# Designing a nanobody against a bacterial ArsR/SmtB family transcription factor

One asparagine stood out on the target, a bacterial transcription factor of the ArsR/SmtB family. It sat on a helix, where the starting nanobody reached it with both CDR1 and CDR3, the first and third binding loops. Every structure and binding effect described here was computed, and nothing was measured.

Target sequence: MKELLNYTAAINDEVRLQLLAFLHLHKKLCVCELCESFNMIQSRISRHLKILKNANLLISTRNKAYIYYEINYENKHINVFLSLINDFDLKLPKLKKIECKD

Starting nanobody: QVQLVESGGGSVQAGGSLRLSCAASGYTSSIKILGWFRQAPGKEREGVAALVKNSDTTYYADSVKGRFTVSLDNAKNTVYLQMNSLKPEDTALYYCAALLKLTPYPLSKSEVDYWGQGTQVTVSA

This is the structural model for those sequences.
Amino acid sequence: MKELLNYTAAINDEVRLQLLAFLHLHKKLCVCELCESFNMIQSRISRHLKILKNANLLISTRNKAYIYYEINYENKHINVFLSLINDFDLKLPKLKKIECKD
Amino acid sequence: QVQLVESGGGSVQAGGSLRLSCAASGYTSSIKILGWFRQAPGKEREGVAALVKNSDTTYYADSVKGRFTVSLDNAKNTVYLQMNSLKPEDTALYYCAALLKLTPYPLSKSEVDYWGQGTQVTVSA
Repeated sequence: MKELLNYTAAINDEVRLQLLAFLHLHKKLCVCELCESFNMIQSRISRHLKILKNANLLISTRNKAYIYYEINYENKHINVFLSLINDFDLKLPKLKKIECKD
Repeated sequence: QVQLVESGGGSVQAGGSLRLSCAASGYTSSIKILGWFRQAPGKEREGVAALVKNSDTTYYADSVKGRFTVSLDNAKNTVYLQMNSLKPEDTALYYCAALLKLTPYPLSKSEVDYWGQGTQVTVSA
């Protein structure tokens, strides 16, 4: 029961639902790309990403100066949440691709 | 259920242009991605272009990038394929496709939930 409550708390936010759908659609993205795409400052986006990561819905990797996020497909519950999000008409921003390499 | 009806196919000389239309009807609120596939005689059906309905994100096969443009009129539930600089190798039966799930692979035929009947495009040298 506690694990389920942690998942529901993590997704009880429109931006976090959008981030899940967005990362499912566009795969691995860096924080800068997410900031530009969502038109949000880094501290706000990073807070949302950390909440999702702490709930095991995202994983992060560091490549030099950049932190990348992607859906944690190894989580056995992730497809249930993605399917639930898919059943609703969630509006997503357009990807603003930024070259996030060294 | 979703139904897809293509139109706009025809014959054109190389270098010409055509605009395909696909009107979606039925339970269109379930559609997440609309796209175009094509099948030349003796070849497998391949993805050409796709558009994510709620984000204006588009995908194109490398063979058509810069020549084809996919667009959507949400009010009419109609997806378009503007095909410019047509080549004989673009000759194929073009299918409208609807996907009910978001996916990073919208040009994969295995992700398609509904197909149209197809419209023929013939490009002569």

Numbering runs sequentially along each chain, without an antibody scheme, which makes that asparagine Asn86. The binder's Lys32 and Lys101 rested against it, and the backbones of Leu100 and Leu102 hydrogen-bonded to it. Further along CDR3, Pro104 and Tyr105 leaned on the target's Lys27. CDR2 covered the target's helical Leu25 and His26 and reached a loop carrying Asp89 and Leu92. This design was the first reference, meaning the best so far, on which each trial was built and against which it was judged.

1. The first trial combined p.Leu102Trp and p.Tyr105Lys in CDR3, and the modelled interaction got weaker. Leu102 had made backbone hydrogen bonds to the target's His24 and Asn86, but the variant could not be placed reliably. A bulky indole, or a positive charge near the target's Lys27, may have fitted poorly.

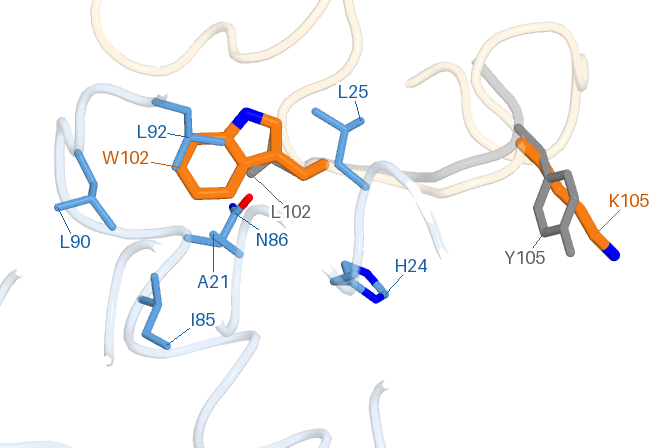
Swaps p.Leu102Trp and p.Tyr105Lys, with old side chains gray, new ones orange, and target residues including His24, Leu25 and Asn86 blue. Only one of the repeated predictions is pictured each time, with dashes for its possible hydrogen bonds; the text counts only contacts that most of the models share.

2. With p.Tyr105Phe alone, the modelled interface improved greatly, giving a new reference. Tyrosine had leaned on the target's Lys27, whereas phenylalanine lay against Leu25 and His26 and hydrogen-bonded through its backbone to Leu25 and Lys27. Removing the hydroxyl probably let the ring settle on a more hydrophobic surface. Contacts shifted in CDR2 too, where Asp56 gained a salt bridge to the target's Lys91 and a backbone bond to Leu92.

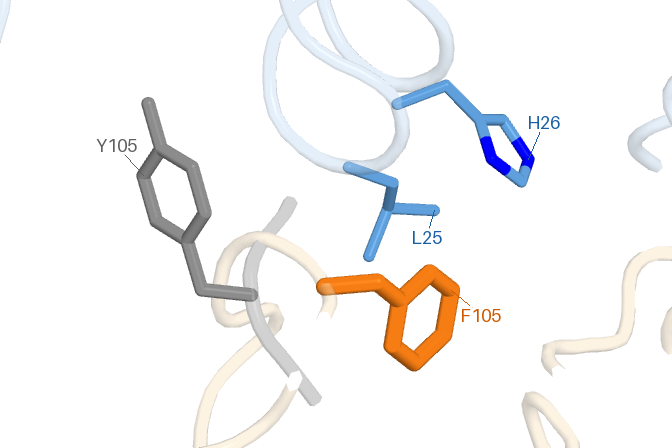
Swap p.Tyr105Phe beside target Leu25 and His26, with the old binder laid onto the new pose.

3. The pair p.Leu100Asn and p.Phe105His scored far below the reference. Asn100 kept the backbone bond to the target's Asn86, but His105 left Leu25 and His26 and only grazed Lys27. The binder's Asp56 also lost its new bonds. A more polar ring seemed the likelier cause, although the swaps were not separated.

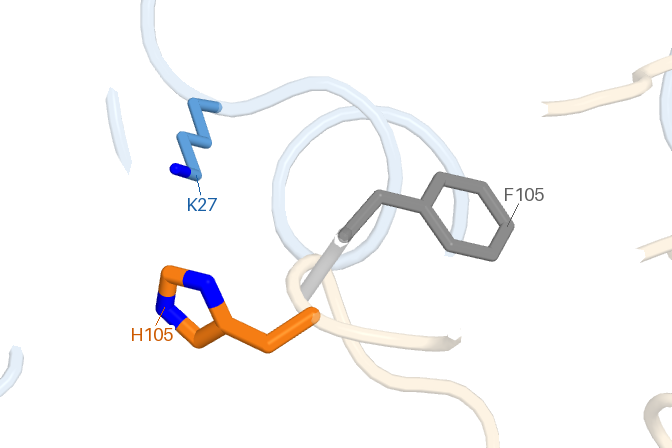
Swap p.Phe105His near target Lys27, with the old binder laid onto the new pose.

4. In CDR2, p.Ser55Leu with p.Asp56Trp was strongly disfavored by the calculation. Ser55 had hydrogen-bonded to the backbone of the target's Leu92, and Asp56 had paired with Lys91. No dependable arrangement emerged for the variant, plausibly because large hydrophobic side chains could not replace those polar links.

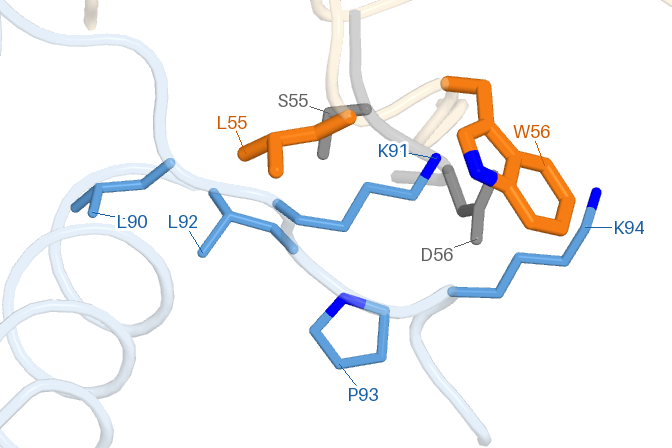
Swaps p.Ser55Leu and p.Asp56Trp along target Leu90 to Lys94, with the variant laid onto the earlier pose.

5. Together, p.Leu100Asn and p.Lys101Arg were predicted to be very harmful. Both CDR3 positions had bordered the target's Asn86, the first through a backbone bond and the second only lightly. The variant's position was uncertain, and those modest contacts did not explain so large a loss.

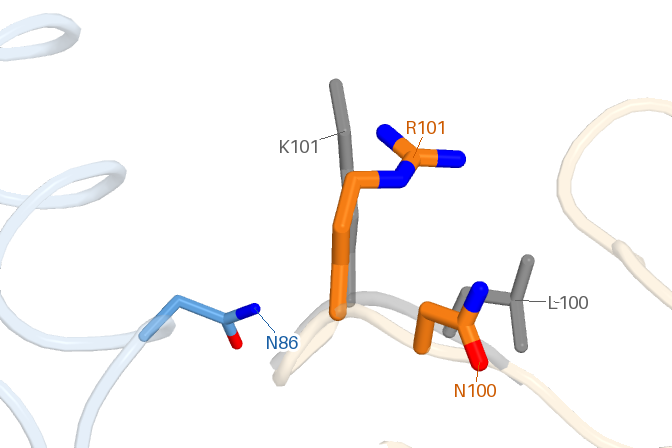
Swaps p.Leu100Asn and p.Lys101Arg next to target Asn86.

6. The single CDR2 swap p.Asn54Ser made the modelled interaction much weaker. Asparagine had hydrogen-bonded to the target's Asp89, while the shorter serine merely brushed Leu90, Lys91 and Leu92. Salt bridges from the binder's Lys32 to Asp89 and from its Asp56 to Lys91 also disappeared. In this setting, serine apparently found too little to compensate.

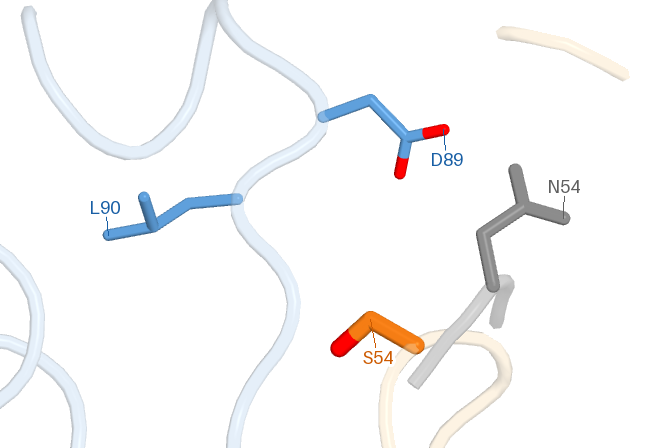
Swap p.Asn54Ser beside target Asp89 and Leu90.

7. Back in CDR3, p.Leu102Phe scored far below the reference. The residue kept its backbone bonds to the target's His24 and Asn86, and its packing spread from Leu25 to include Ile85 and Asn86. However, the binder's Asp56 lost its salt bridge with the target's Lys91. Fitting the larger ring may have come at a cost to CDR2 as it then stood.

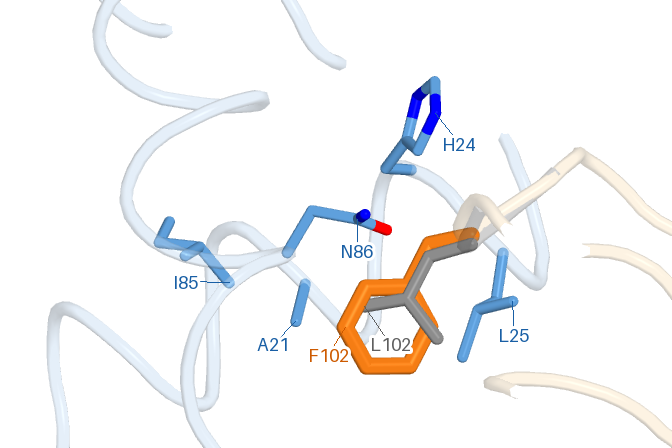
Swap p.Leu102Phe among target Ala21, His24, Leu25, Ile85 and Asn86.

8. After p.Phe105Trp and p.Pro106Ala, the modelled interface deteriorated sharply. Phe105 had fitted against the target's Leu25 and His26, with Pro106 just reaching Lys27, and the variant had no trustworthy placement. Tryptophan may have been too large, or removing proline may have loosened CDR3.

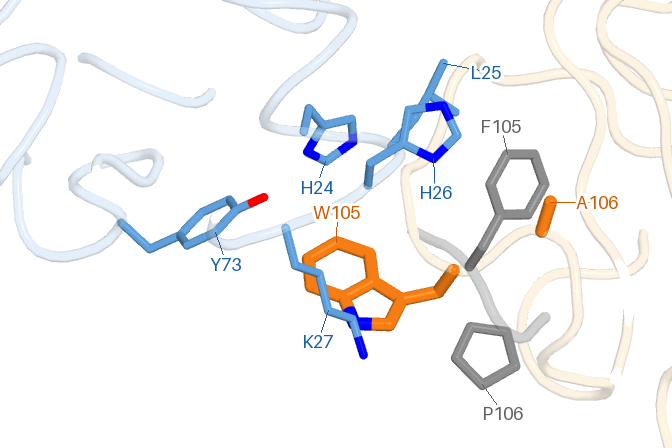
Swaps p.Phe105Trp and p.Pro106Ala near target His24 to Lys27 and Tyr73, with the variant laid onto the earlier pose.

9. Combining p.Thr57Asp in CDR2 with p.Leu102Phe made the modelled interaction stronger, and both swaps entered the reference. Thr57 had bonded to the target's His26, Leu92 and Pro93. Aspartate kept the His26 bond but lay further along the target loop, against Lys94 and Leu95, bonding to the latter's backbone. Phe102 now touched the target's Ala21 and Leu92. Since trial 7 had tested phenylalanine alone, aspartate made the difference on that background. Its negative charge probably suited the neighborhood of Lys94, offsetting the lost salt bridges to the target's Asp89 and Lys91.

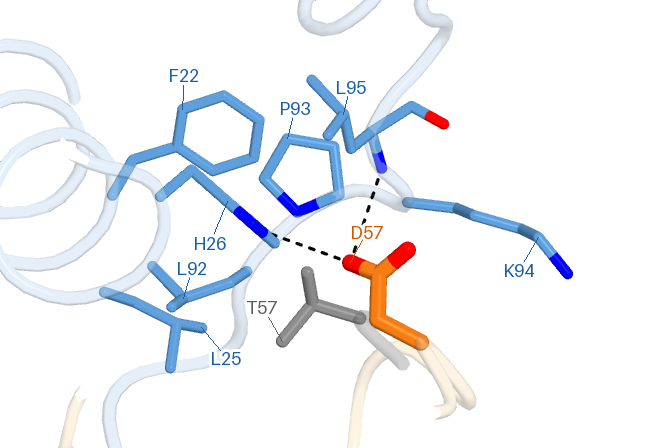
Swap p.Thr57Asp with target residues including His26, Lys94 and Leu95.

10. The next trial joined p.Asn54Asp to p.Lys101Tyr and was heavily disfavored by the calculation. Asn54 had by then come to rest against the target's Lys91, and Lys101 against Asn86. The new contacts could not be read with confidence. Repulsion from the target's Asp89 and crowding by the tyrosine ring were both possible.

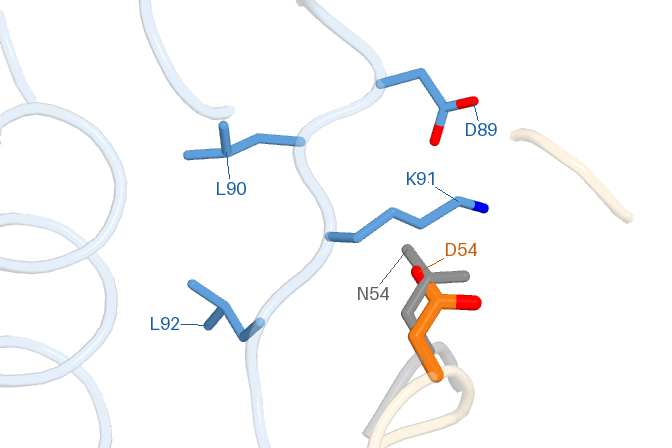
Swap p.Asn54Asp alongside target Asp89 to Leu92.

11. On its own, p.Ser55Asp was predicted to be highly harmful. This CDR2 serine had only skimmed the target's Leu92, Pro93 and Lys94, yet the variant found no convincing seat. The contacts offered little explanation, and a nearby lysine was evidently not enough to make an acid suitable.

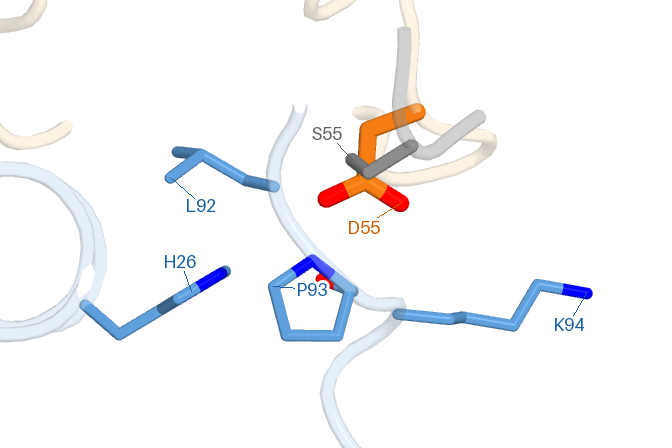
Swap p.Ser55Asp near target His26, Leu92, Pro93 and Lys94.

12. With p.Asn54Pro and p.Phe102Leu, the modelled interaction got much weaker. Position 54 traded the target's Lys91 for Leu92, while Leu102 kept its backbone bonds but lost the packing against Ala21 and Leu92. The binder's Asp57 also slipped off the target's Leu95. Leucine may have underfilled the space, or proline may have distorted CDR2.

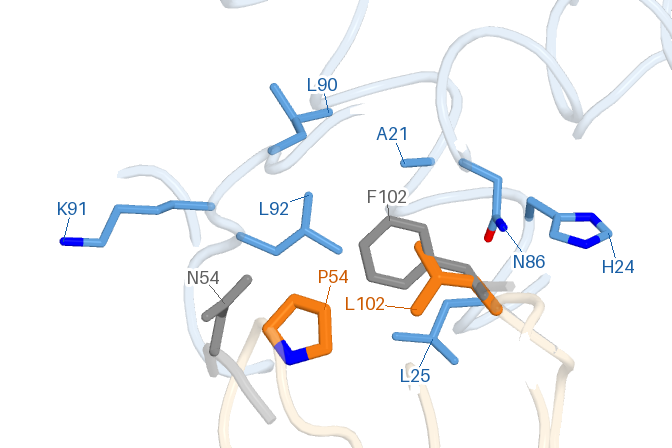
Swaps p.Phe102Leu and p.Asn54Pro with target residues including Ala21, Asn86, Lys91 and Leu92.

13. The CDR3 swaps p.Leu100Val and p.Pro104Val scored far below the reference. Leu100 had scarcely reached the target's Asn86, whereas Pro104 had sat against His24. The variant's docking remained unresolved. Valine branches close to the backbone and lacks proline's ring, so either swap could have reshaped the loop.

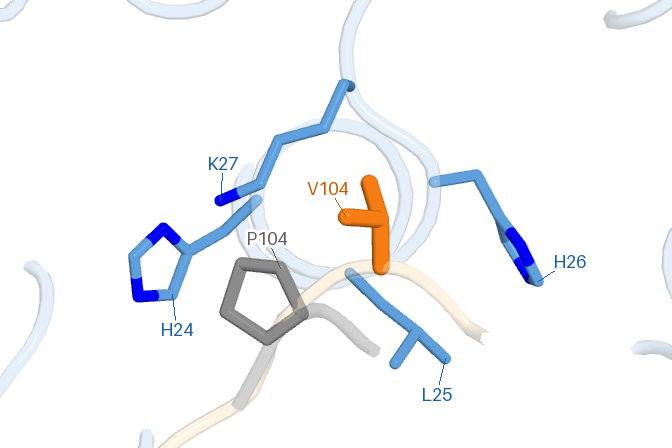
Swap p.Pro104Val beside target His24 to Lys27.

14. When p.Phe102Leu came with p.Ser110Glu, the modelled interface deteriorated greatly. Leucine retained the target's Ala21 and the backbone bonds but no longer reached Leu92. Position 110 made no lasting target contact before or after. That pointed toward the missing ring, though an indirect effect of the new CDR3 charge could not be excluded.

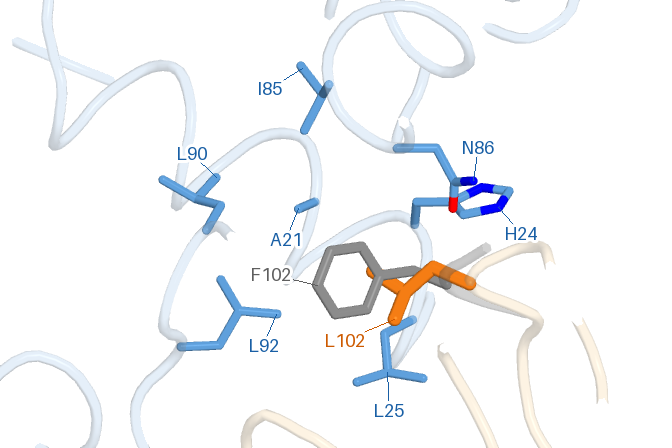
Swap p.Phe102Leu among target residues including Ala21, Ile85 and Leu92.

15. In CDR2, p.Val52Ile plus p.Asn54Lys was disfavored by the calculation. Isoleucine touched the target's Leu25 as valine had, and lysine exchanged contact with Lys91 for a salt bridge to Asp89. The binder's Tyr59 and Phe102 even gained packing. The contacts therefore did not account for the decline.

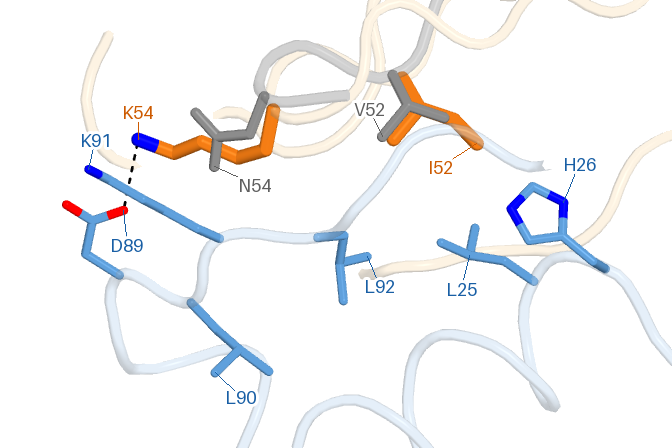
Swaps p.Asn54Lys and p.Val52Ile with target Leu25, His26 and Asp89 to Leu92.

16. The combination of p.Leu100Tyr and p.Pro104Ala was predicted to be very harmful. Tyrosine stayed at the fringe of the target's Asn86, as leucine had, while position 104 shifted from the target's His24 to Lys27. As in trial 13, losing proline's rigidity may have mattered, but position 100 changed both times.

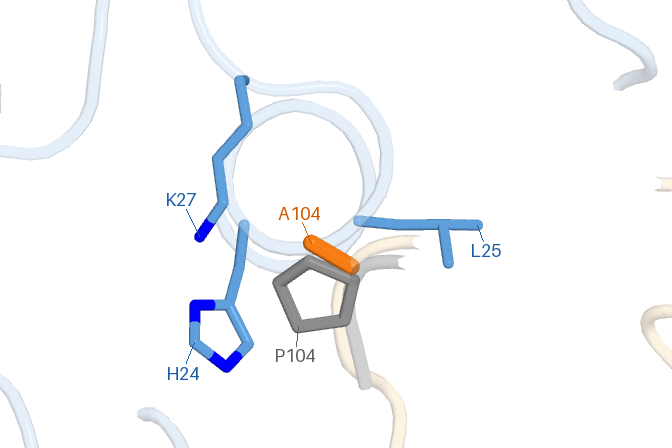
Swap p.Pro104Ala near target His24, Leu25 and Lys27.

17. Taken alone, p.Phe102Ile left the modelled interaction far weaker. Phenylalanine had spanned the target's Ala21 and Leu92, and the isoleucine variant could not be positioned with any certainty. Hydrophobicity alone seemed insufficient here, with this reference apparently needing the reach or flat shape of the ring.

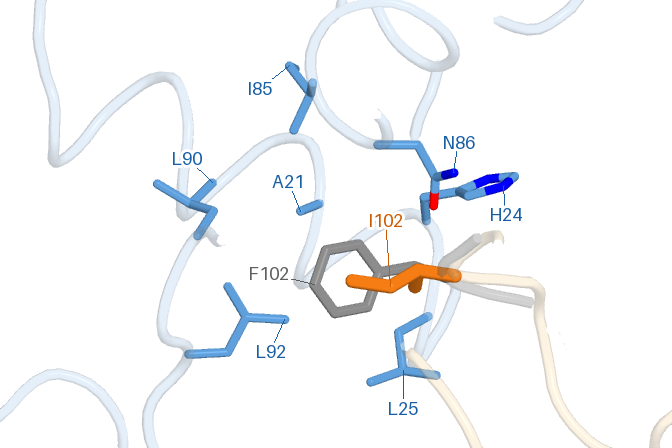
Swap p.Phe102Ile with target residues including Ala21, His24, Asn86 and Leu92.

18. Pairing p.Phe102Ile with p.Phe105Ile gave a design that scored far below the reference. Ile102 kept its backbone bonds but lay against the target's His24 and Leu25 instead of Ala21 and Leu92. Ile105 still touched Leu25 and added backbone bonds, while the binder's Asn54 and Asp57 lost packing. Those extra bonds apparently could not make up for the missing rings and a looser CDR2.

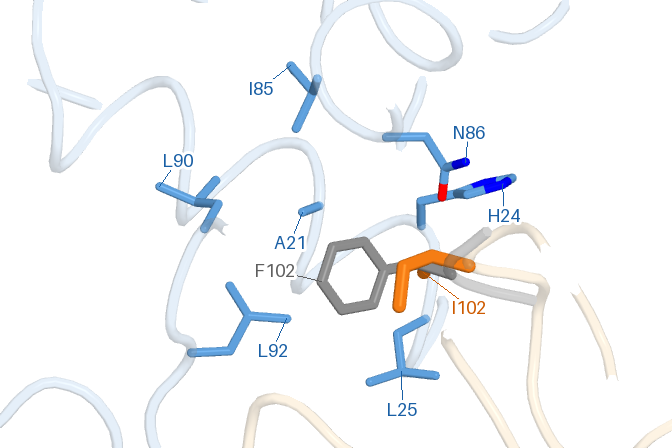
Swap p.Phe102Ile among target residues including Ala21, His24, Leu25 and Leu92.

19. With p.Asn54Ser and p.Asp56Glu in CDR2, the modelled interface improved, and both swaps were kept. Ser54 stayed against the target's Lys91 and added a hydrogen bond to the Leu92 backbone. Asp56 had only grazed the target's Lys94, whereas Glu56 bonded to it through its own backbone, and Phe102 gained contact with Ile85. Unlike in trial 6, position 54 had no bond to Asp89 left to lose, which may explain why serine now fitted. The credit could not be divided between the swaps.

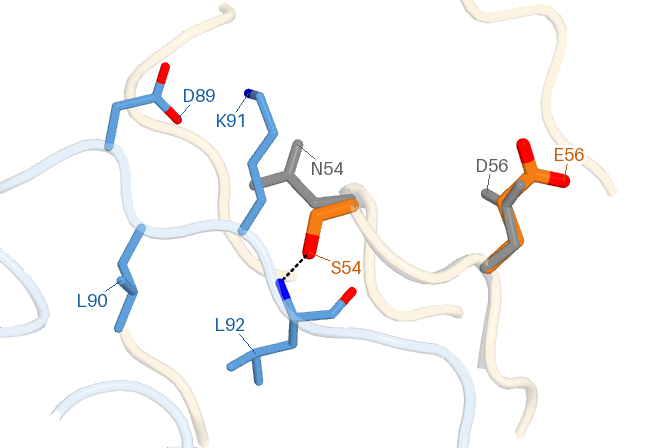
Swaps p.Asn54Ser and p.Asp56Glu alongside target Asp89 to Leu92.

That design was the best overall and scored far above the start, with a confidently predicted interface. It carried p.Asn54Ser, p.Asp56Glu, p.Thr57Asp, p.Leu102Phe and p.Tyr105Phe.

Final nanobody: QVQLVESGGGSVQAGGSLRLSCAASGYTSSIKILGWFRQAPGKEREGVAALVKSSEDTYYADSVKGRFTVSLDNAKNTVYLQMNSLKPEDTALYYCAALLKFTPFPLSKSEVDYWGQGTQVTVSA

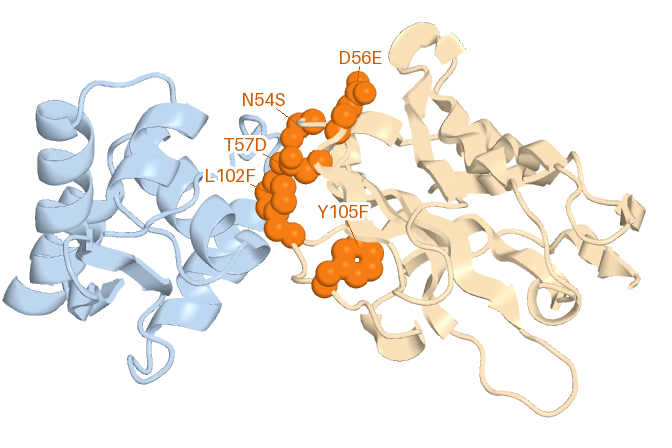
The whole final complex, with the target pale blue, the binder pale orange and side chains that differ from the start as orange spheres.

So what did this target want from a binder? In CDR3, the predictions favored a backbone at position 102 bonded to the target's His24 and Asn86, with the binder's Lys32 and Lys101 also against Asn86. Once Asp57 was present, they favored phenylalanine at 102, covering the target's Ala21, Ile85 and Leu92. Phenylalanine at 105 brought the largest predicted gain when it settled by the target's Leu25, although it was not among the final design's main contacts. The binder's Val52 covered that leucine, Tyr59 bonded to His26, and Pro104 met His24 and Lys27.

Along the target's loop from Lys91 to Leu95, the predictions favored polar CDR2 residues. Chief among them was aspartate at 57, which ended up hydrogen-bonded to His26 and Leu95 and salt-bridged to Lys94, supported by serine at 54 together with glutamate at 56.

They disfavored aspartate at 55 and, with Asp57 in place, aliphatic residues at 102. On the less certain evidence of paired swaps, they also argued against bulky hydrophobic residues at 55 and 56, and against replacing Leu100, Phe105 or the CDR3 prolines at 104 and 106. These preferences depended on context, since both Ser54 and Phe102 were predicted to be harmful when first tried alone, yet belonged to the most favored design.